# Substitutions in a nanobody against a cupin barrel protein

The target is Cupin 2 conserved barrel domain protein, from the Terrabacteria group.

Target sequence: MQVIRKGSAPVERGTTFTGETTLERYLAGGAEGISLSVVHFKDGSRTHWHEHPGEQILFILEGRGRVGTEDEEIEVGPGDVIYTGPGERHWHGAAPGASMTHISITRGGPPVWGEPPE

Starting nanobody, numbered sequentially rather than by an antibody scheme: EVQLQESGGGLVQAGGSLRLSCAASGRISSDYVFGWFRQAPGKEREFVAEINLKYDSTYYADSVKGRFTISRDNAKNTVYLQMNSLKPEDTAVYYCAAAEVYRGVYSYWGQGTQVTVSS

The predicted pose of the binder on its target:
């Protein structure tokens, strides 16, 4: 059993976002394990399009978020859960003019990053 | 393994301009993001600008928008920071940084170059 305290991970700027986004990486499970990060989106920042080799779960902690696939875009808020399956191409982030914080849980290794969303 | 070397820093009067260069060596591909950070004495290092080499998308800190421009030279493995309308608060050590896209954070850092803006 391992307890990892809030605030114990360094806050780092992410590089695959459309604006200011920082993240705290609490678990780095690699290809075999579970990775967990807390991600802070500022001022409408969003991920680039991406997909994971495994599953991704997002849990919205604070603010107003938006998630998108090729077929739909959905606004999300605190307490909402977003699930994406292996290979499902999507983006997520803060709603326009808003900030948002979520937990990201992934399995199966690093994502494949694409272009910024429109 | 990537090595980064900054150049172009120096002393300049307020309102003036400087261009910083970051020469990259080692294994570089379009799957990199390059950025500039700065650190003033007694302050934490802060983000300045970044460029994604595959999409040529750029992002800037609010404090430098409209004054600074990040760019790259496709032939030279070099990233530039053009700094215009410089202010005394731009005084800092400027660091070039690079990230492999799949890692999502900056992993490679240069040694830094001093920029000093006098009133």
């Amino acid at each position: 059993m391992q307890v990892i305290r809030k605030g114990s991970a360094p806050v780092e700027r992410g590089t695959t976002f459309t604006g200011e986004t920082t993240l705290e990486r609490y678990l780095a499970g690699g290809a075999e394990g579970i990775s967990l990060s807390v991600v802070h989106f500022k001022d409408g920042s969003r991920t680039h399009w991406h997909e994971h080799p495994g599953e991704q779960i997002l849990f919205i902690l604070e603010g107003r978020g938006r998630v998108g696939t090729e077929d739909e875009e959905i606004e999300v808020g605190p307490g909402d859960v977003i699930y994406t399956g292996p290979g499902e191409r999507h983006w997520h982030g803060a709603a326009p003019g808003a900030s948002m914080t979520h937990i990201s849980i992934t399995r199966g290794g690093p994502p494949v990053w694409g272009e910024p969303p429109e | 393994e990537v090595q980064l070397q900054e150049s172009g820093g120096g002393l300049v009067q307020a309102g003036g301009s400087l261009r910083l260069s970051c020469a990259a060596s080692g294994r570089i591909s379009s799957d990199y993001v390059f950025g500039w950070f700065r650190q003033a004495p007694g302050k934490e290092r802060e983000f300045v600008a970044e460029i994604n080499l595959k999409y040529d998308s750029t992002y800037y800190a609010d404090s430098v928008k409209g004054r600074f421009t990040i760019s790259r030279d496709n032939a030279k493995n070099t990233v530039y920071l053009q700094m215009n309308s410089l202010k005394p608060e731009d005084t800092a050590v400027y660091y070039c940084a690079a990230a492999e896209v799949y890692r999502g954070v900056y992993s490679y850092w240069g040694q830094g170059t001093q920029v000093t803006v006098s009133s």

Nothing here has been measured: every structure and every effect on binding is a model's prediction.

## Round 1: Y106F

The Y106F change seems to do little to predicted binding. In the binder's CDR3, tyrosine and phenylalanine both rest against target T15, which suggests that the ring makes the contact and the hydroxyl adds little. The starting sequence remains the working design, the one on which new substitutions are made.

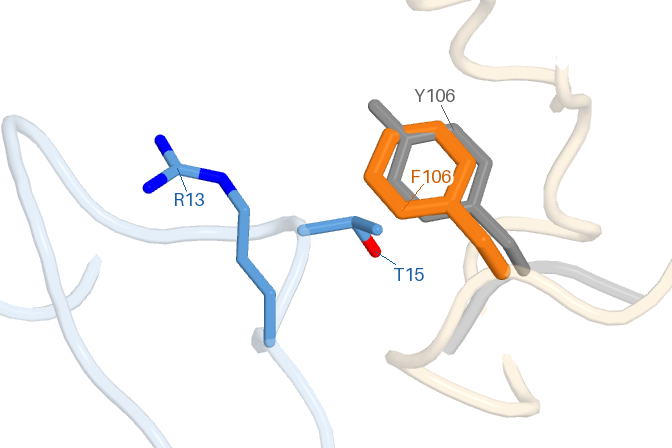
Y106F near target R13 and T15, with the old side chain gray, the new one orange and target residues blue. Dashes in these pictures mark polar contacts in a single prediction; the text counts only contacts that most of the models share.

## Round 2: E50Q/Y102E/Y106D

With E50Q/Y102E/Y106D in place, the binder is predicted to underperform the working design, and the set is dropped. Before the change, E50 in CDR2 forms a salt bridge with target R13, while the two CDR3 tyrosines lie against target P110 and T15. The variant cannot be placed reliably. Losing the charge pair or either ring could be responsible.

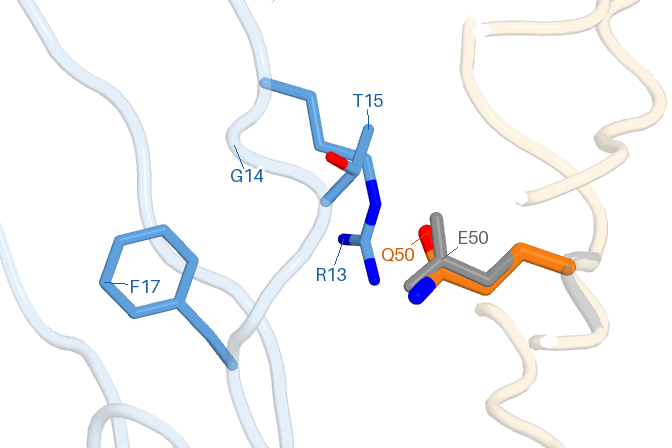
E50Q laid onto the earlier design's pose, near target R13, T15 and F17.

## Round 3: Y59T/V105D/Y106F

With Y59T/V105D/Y106F in place, predicted binding falls, so the working design stands. Binder Y59 in CDR2 normally covers target F17 and T18, and binder V105 meets target E12; the new contacts are uncertain. Since Y106F alone is neutral, suspicion falls on the shorter threonine or on an aspartate that may repel E12.

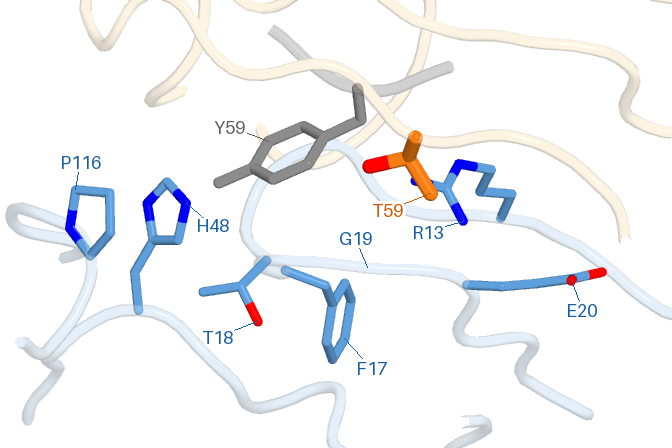
Y59T near target F17, T18, G19 and E20.

## Round 4: G104A

The G104A change seems to hurt modelled binding, and glycine stays. This CDR3 residue hydrogen-bonds to target T15 through its main chain, including a backbone-to-backbone bond. The alanine variant has no dependable pose. Glycine can adopt backbone angles that strain other residues, and the loop may need that freedom.

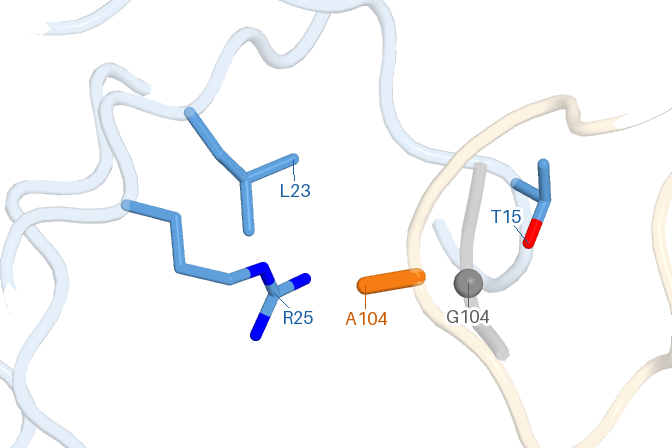
G104A near target T15, L23 and R25.

## Round 5: Y55R

With Y55R in place, the binder is expected to bind less well than the working design, which keeps its tyrosine. This CDR2 residue lies along target G114, E115 and P116 and hydrogen-bonds to the E115 backbone. Where arginine would sit is unclear, but its flexible, charged chain is plausibly a poor replacement for a ring against backbone and proline.

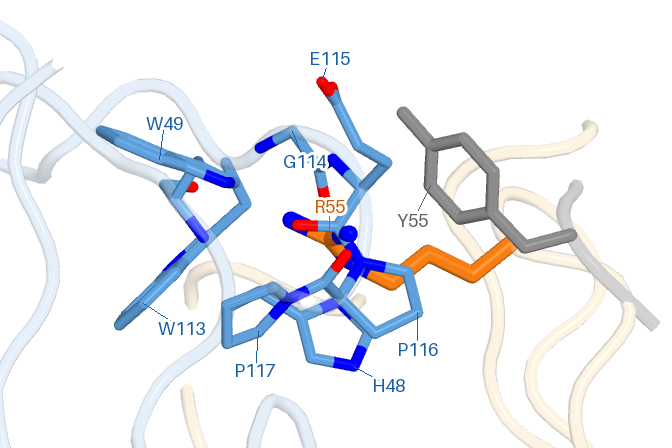
Y55R laid onto the earlier design's pose, near target G114, E115 and P116.

## Round 6: Y102Q

With Y102Q in place, predicted binding rises. The CDR3 tyrosine touches target P110, whereas glutamine lies against target W113 and hydrogen-bonds to its backbone. An amide suits the exposed main chain of a strand, and this gain apparently outweighs two losses: binder V101's packing against W113, and the bond from binder R103's backbone to target R25. Y102Q joins the working design.

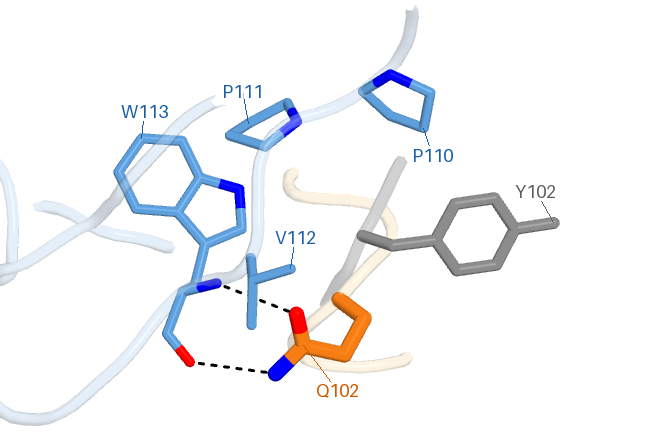
Y102Q beside target P110 through W113.

## Round 7: V105F

The V105F change seems to help predicted binding greatly. In the working design, this CDR3 valine only grazes target E12, R13 and T15. Phenylalanine reaches target R25 and packs against it. Arginine offers an aromatic ring both a hydrocarbon stem and a flat, positive tip, which probably accounts for the gain. V105F is carried forward.

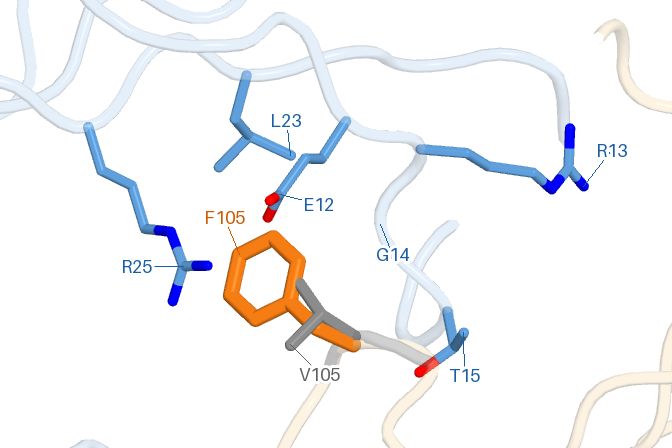
V105F near target E12, L23 and R25.

## Round 8: N52K

With N52K in place, the binder is predicted to outbind the working design. The CDR2 asparagine scarcely reaches target T15 and H48. Lysine lies against H48 and hydrogen-bonds both to it and to the backbone of target F17, so a longer hydrogen-bond donor seems to suit this site. Nearby, binder Y59 trades target T18 for E20, and binder Y55 stops packing against target G114. N52K is kept.

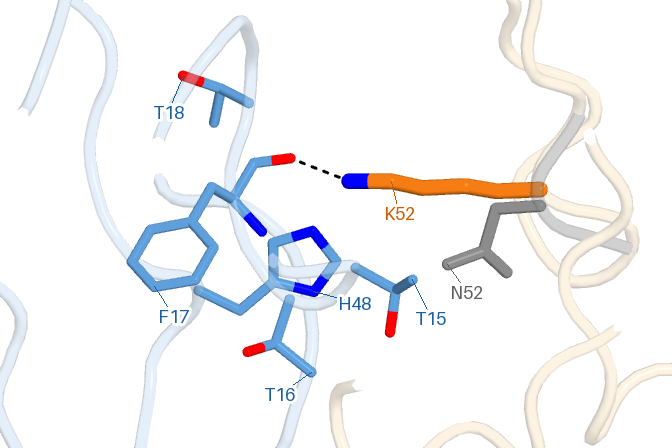
N52K near target T15, F17 and H48.

## Round 9: Y59W

With Y59W in place, computed binding falls, and tyrosine is retained. Both rings sit against target G19 and E20, so the contacts do not explain the loss. The larger ring finds no new partner on this loop.

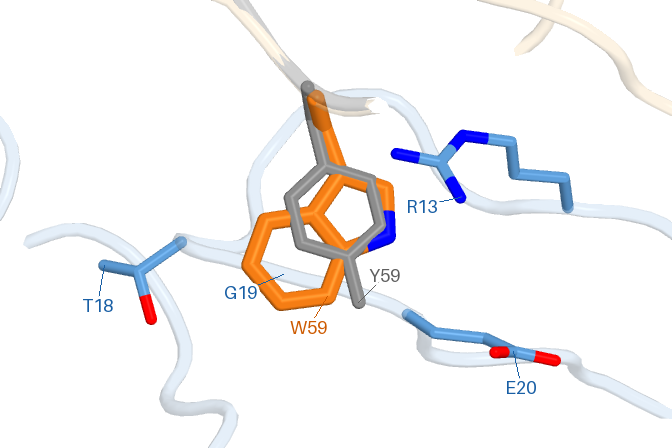
Y59W near target T18, G19 and E20.

## Round 10: V33S/K52W/Y55W

The V33S/K52W/Y55W change seems to hurt predicted binding badly and is discarded. In the working design, V33 in CDR1 touches target T15, binder K52 bonds to target F17 and H48, and binder Y55 fits against target H48 and G114 through P116. No trustworthy pose emerges for the variant. Two tryptophans may crowd H48, and serine offers less nonpolar surface than valine, but these effects cannot be separated.

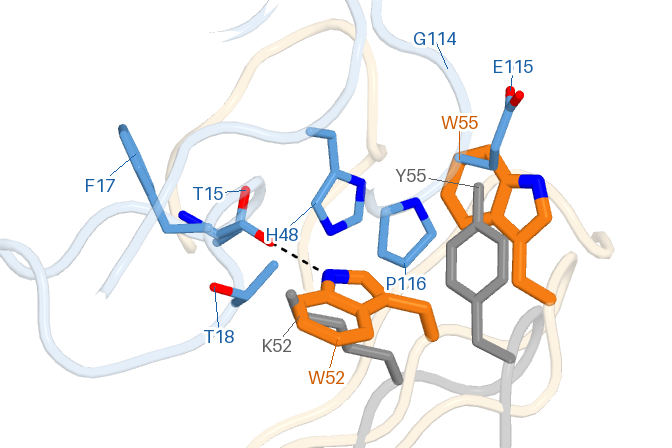
Y55W and K52W near target F17, H48, E115 and P116.

## Round 11: Q102L

With Q102L in place, the binder is predicted to fall far short of the working design, so glutamine stays. Leucine still touches target W113, but its side chain cannot hydrogen-bond to that residue's backbone. Other contacts shift: binder K54 gains a salt bridge with target E115, for example, while binder Y55 loses its bond to target G114. The gains do not compensate, suggesting that the amide's bond matters more than packing alone.

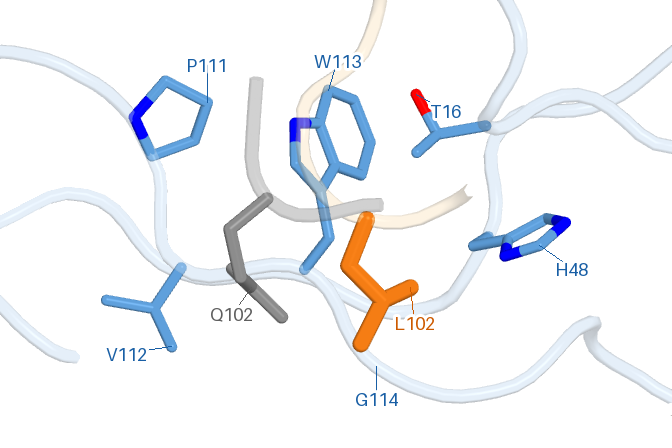
Q102L near target V112, W113 and G114.

## Round 12: Y59K/Q102Y/F105D

With Y59K/Q102Y/F105D in place, predicted binding falls sharply, and none of the substitutions is kept. They remove the ring against target G19 and E20, the amide bonded to target W113 and the ring against target R25. Aspartate might in principle pair with that arginine, but the variant's position is too uncertain to show this or to single out a cause.

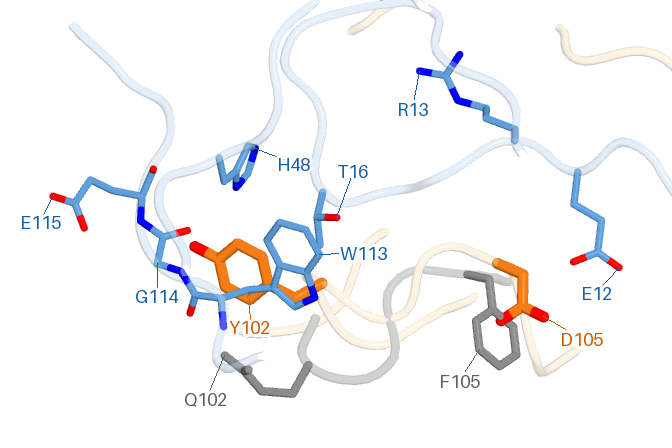
F105D and Q102Y laid onto the earlier design's pose, near target E12, R13 and W113.

## Round 13: Y106T

The Y106T change seems to do severe harm to modelled binding, and tyrosine remains. Threonine only brushes target T15, where the ring packs. Binder A99 also loses T15, binder G104 loses its backbone-to-backbone bond with T15, and binder Q102 loses its bond to target W113. Since phenylalanine is tolerated in round 1, a ring here probably braces CDR3 as a whole.

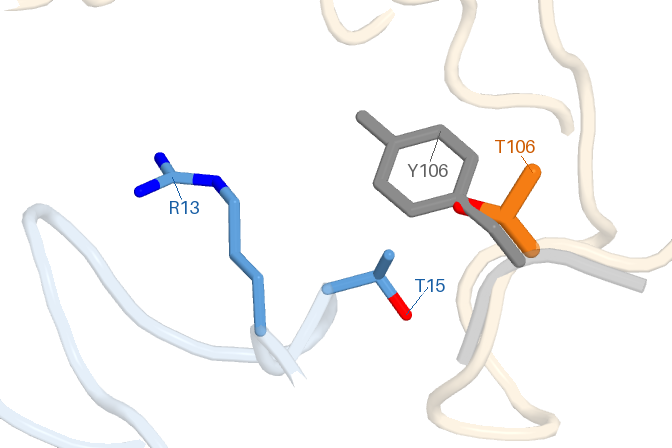
Y106T near target R13 and T15.

## Round 14: Y32F/V101F/R103S

With Y32F/V101F/R103S in place, the binder is expected to outbind the working design, and all three are adopted. In CDR3, V101 only skims target T16 and W113, whereas phenylalanine packs against both and against target H48. Binder positions 32 and 103 make no lasting target contact before or after. Elsewhere, binder K52 gains a bond to the backbone of target T15, and binder A99 loses its contact there. The new ring is a plausible source of the gain, but it is not tested alone.

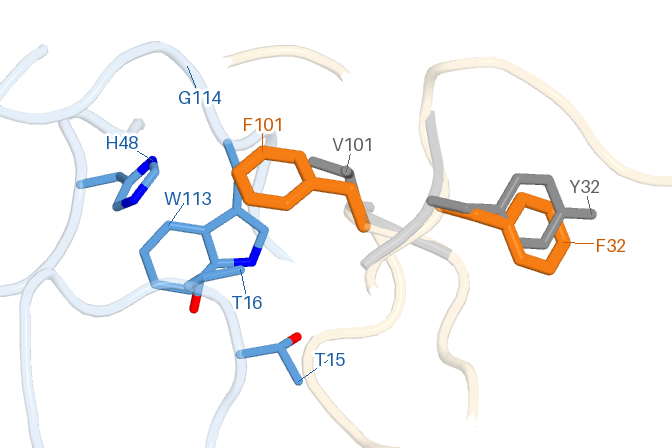
V101F and Y32F with target T16, H48 and W113.

## Round 15: F101Y/G104Y/Y106K

With F101Y/G104Y/Y106K in place, computed binding drops steeply, and the set is rejected. Binder Y101 adds hydrogen bonds to target H48 and G114, binder Y104 bonds to target R25, and binder K106 forms a salt bridge with target E12. However, positions 104 and 106 give up their hold on target T15, binder Q102 loses its bond to target W113, and binder F105 leaves target E12 and L23. The new polar contacts appear to come at the cost of the loop's original seating.

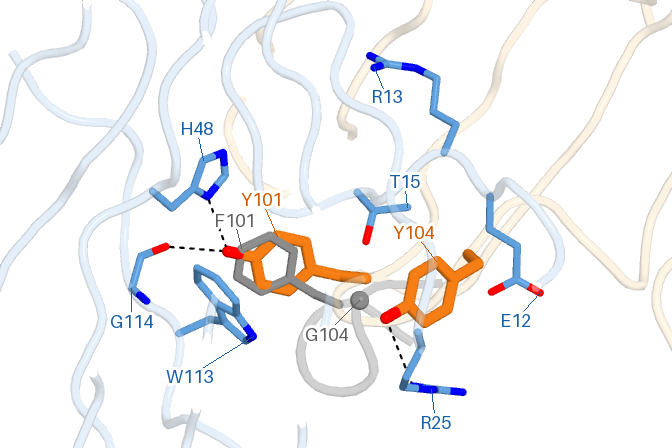
F101Y and G104Y near target E12, T15, R25, H48 and W113.

## Round 16: G104L

The G104L change seems to weaken predicted binding and is not kept. Leucine preserves the backbone bonds to target T15 and adds packing against target F17 and L23. Binder S103 gains a bond to T15, but binder V33 loses T15 and binder F101 loses target T16. Making room for a side chain may displace its neighbors.

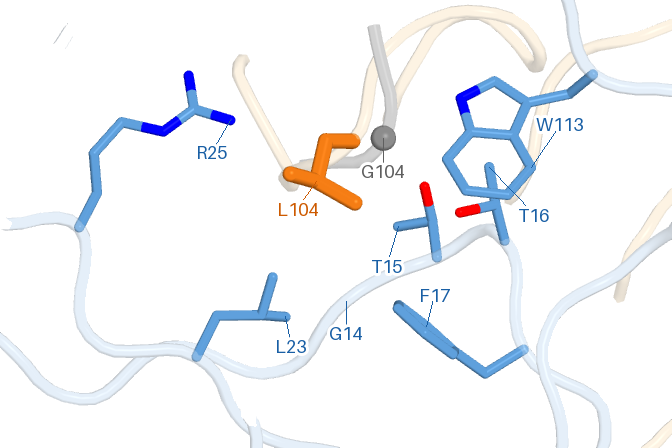
G104L near target T15, T16, F17 and L23.

## Round 17: V33A/Y59R/G104Q

With V33A/Y59R/G104Q in place, the binder is predicted to trail the working design by a wide margin, and the set is abandoned. The original residues at 33 and 104 engage target T15, and binder Y59 covers target G19 and E20. The variant yields no reliable structure. Other substitutions at 59 and 104 are harmful on their own, so several costs may add up here.

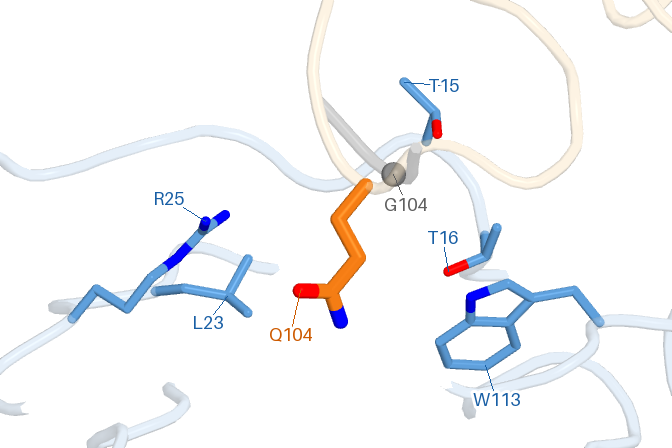
G104Q near target T15, L23 and R25.

## Round 18: Q102Y

With Q102Y in place, predicted binding falls, and glutamine is retained. The restored tyrosine lies against target W113 without the hydrogen bond to its backbone. Binder F101 gains contact with target T15, while binder Y55 loses its bond to the backbone of target E115. As with leucine, packing alone seems unable to replace the amide.

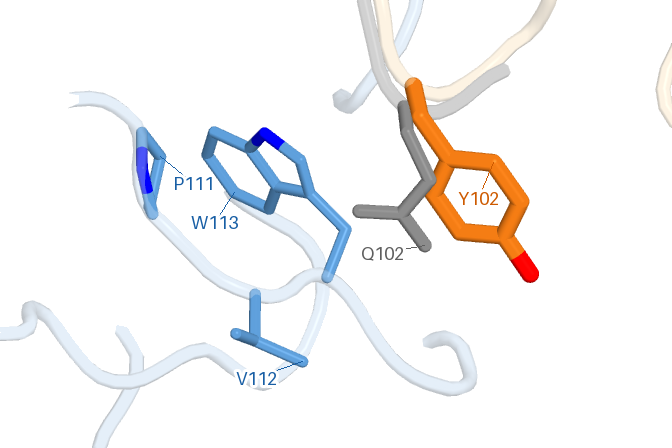
Q102Y beside target P111, V112 and W113.

## Round 19: G104H

The G104H change seems to hurt computed binding, so glycine stays. Histidine keeps the backbone bonds to target T15, hydrogen-bonds to target T16 and packs against target T16, F17 and W113, while binder F105 gains target R13 and G14. These contacts do not account for the loss. Strain in a loop that prefers glycine would fit this result and the others at 104.

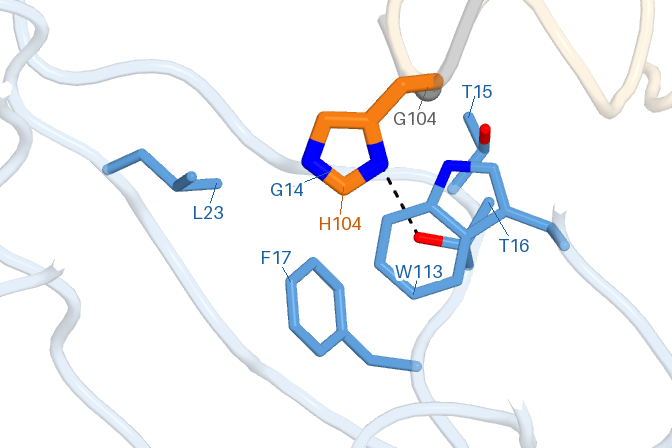
G104H near target T15, T16, F17 and W113.

## The resulting design

The best design is the one from round 14, carrying Y32F/N52K/V101F/Y102Q/R103S/V105F. It is predicted to bind far better than the starting nanobody, and its interface is modelled with confidence.

Final sequence: EVQLQESGGGLVQAGGSLRLSCAASGRISSDFVFGWFRQAPGKEREFVAEIKLKYDSTYYADSVKGRFTISRDNAKNTVYLQMNSLKPEDTAVYYCAAAEFQSGFYSYWGQGTQVTVSS

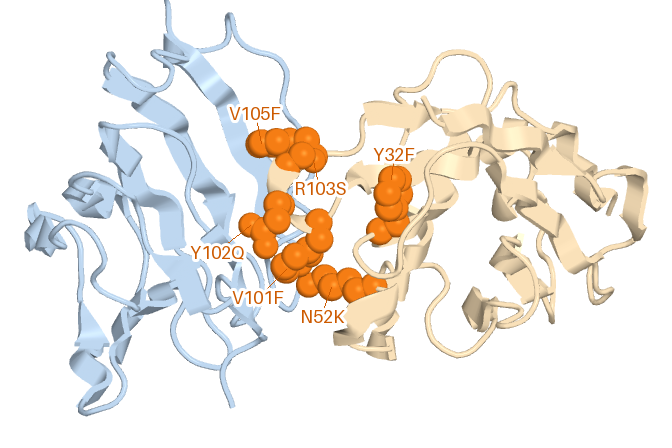
The whole final complex, with the target pale blue, the binder pale orange and the side chains that differ from the start as orange spheres.

## What this target wants from a binder

The predictions favor a binder that holds the target's loop around T15 while reaching across to target H48 and W113. At T15, they favor glycine at binder position 104, bonding through its backbone, and tyrosine or phenylalanine at 106. Binder V33 also touches T15, and binder F47 and E50 engage target R13, though none of these three is tested alone.

Polar side chains are favored where they reach the target's backbone: lysine at binder position 52 for target T15 and F17, as well as H48, and glutamine at 102 for target W113. Aromatic rings supply much of the packing. The predictions favor phenylalanine at 105 against target E12, L23 and R25, tyrosine at 55 against target H48, E115 and P116, and tyrosine at 59 against target G19 and E20. Phenylalanine at 101 fits among target T16, H48 and W113, although its support comes only from a combined substitution.

The predictions argue against replacing the binder's G104, shrinking the ring at 106, exchanging Q102 for a residue that only packs, and placing arginine at 55 or tryptophan at 59. They favor extending side chains that fall just short of the target, provided that CDR3 keeps its hydrogen bonds to target T15 and W113.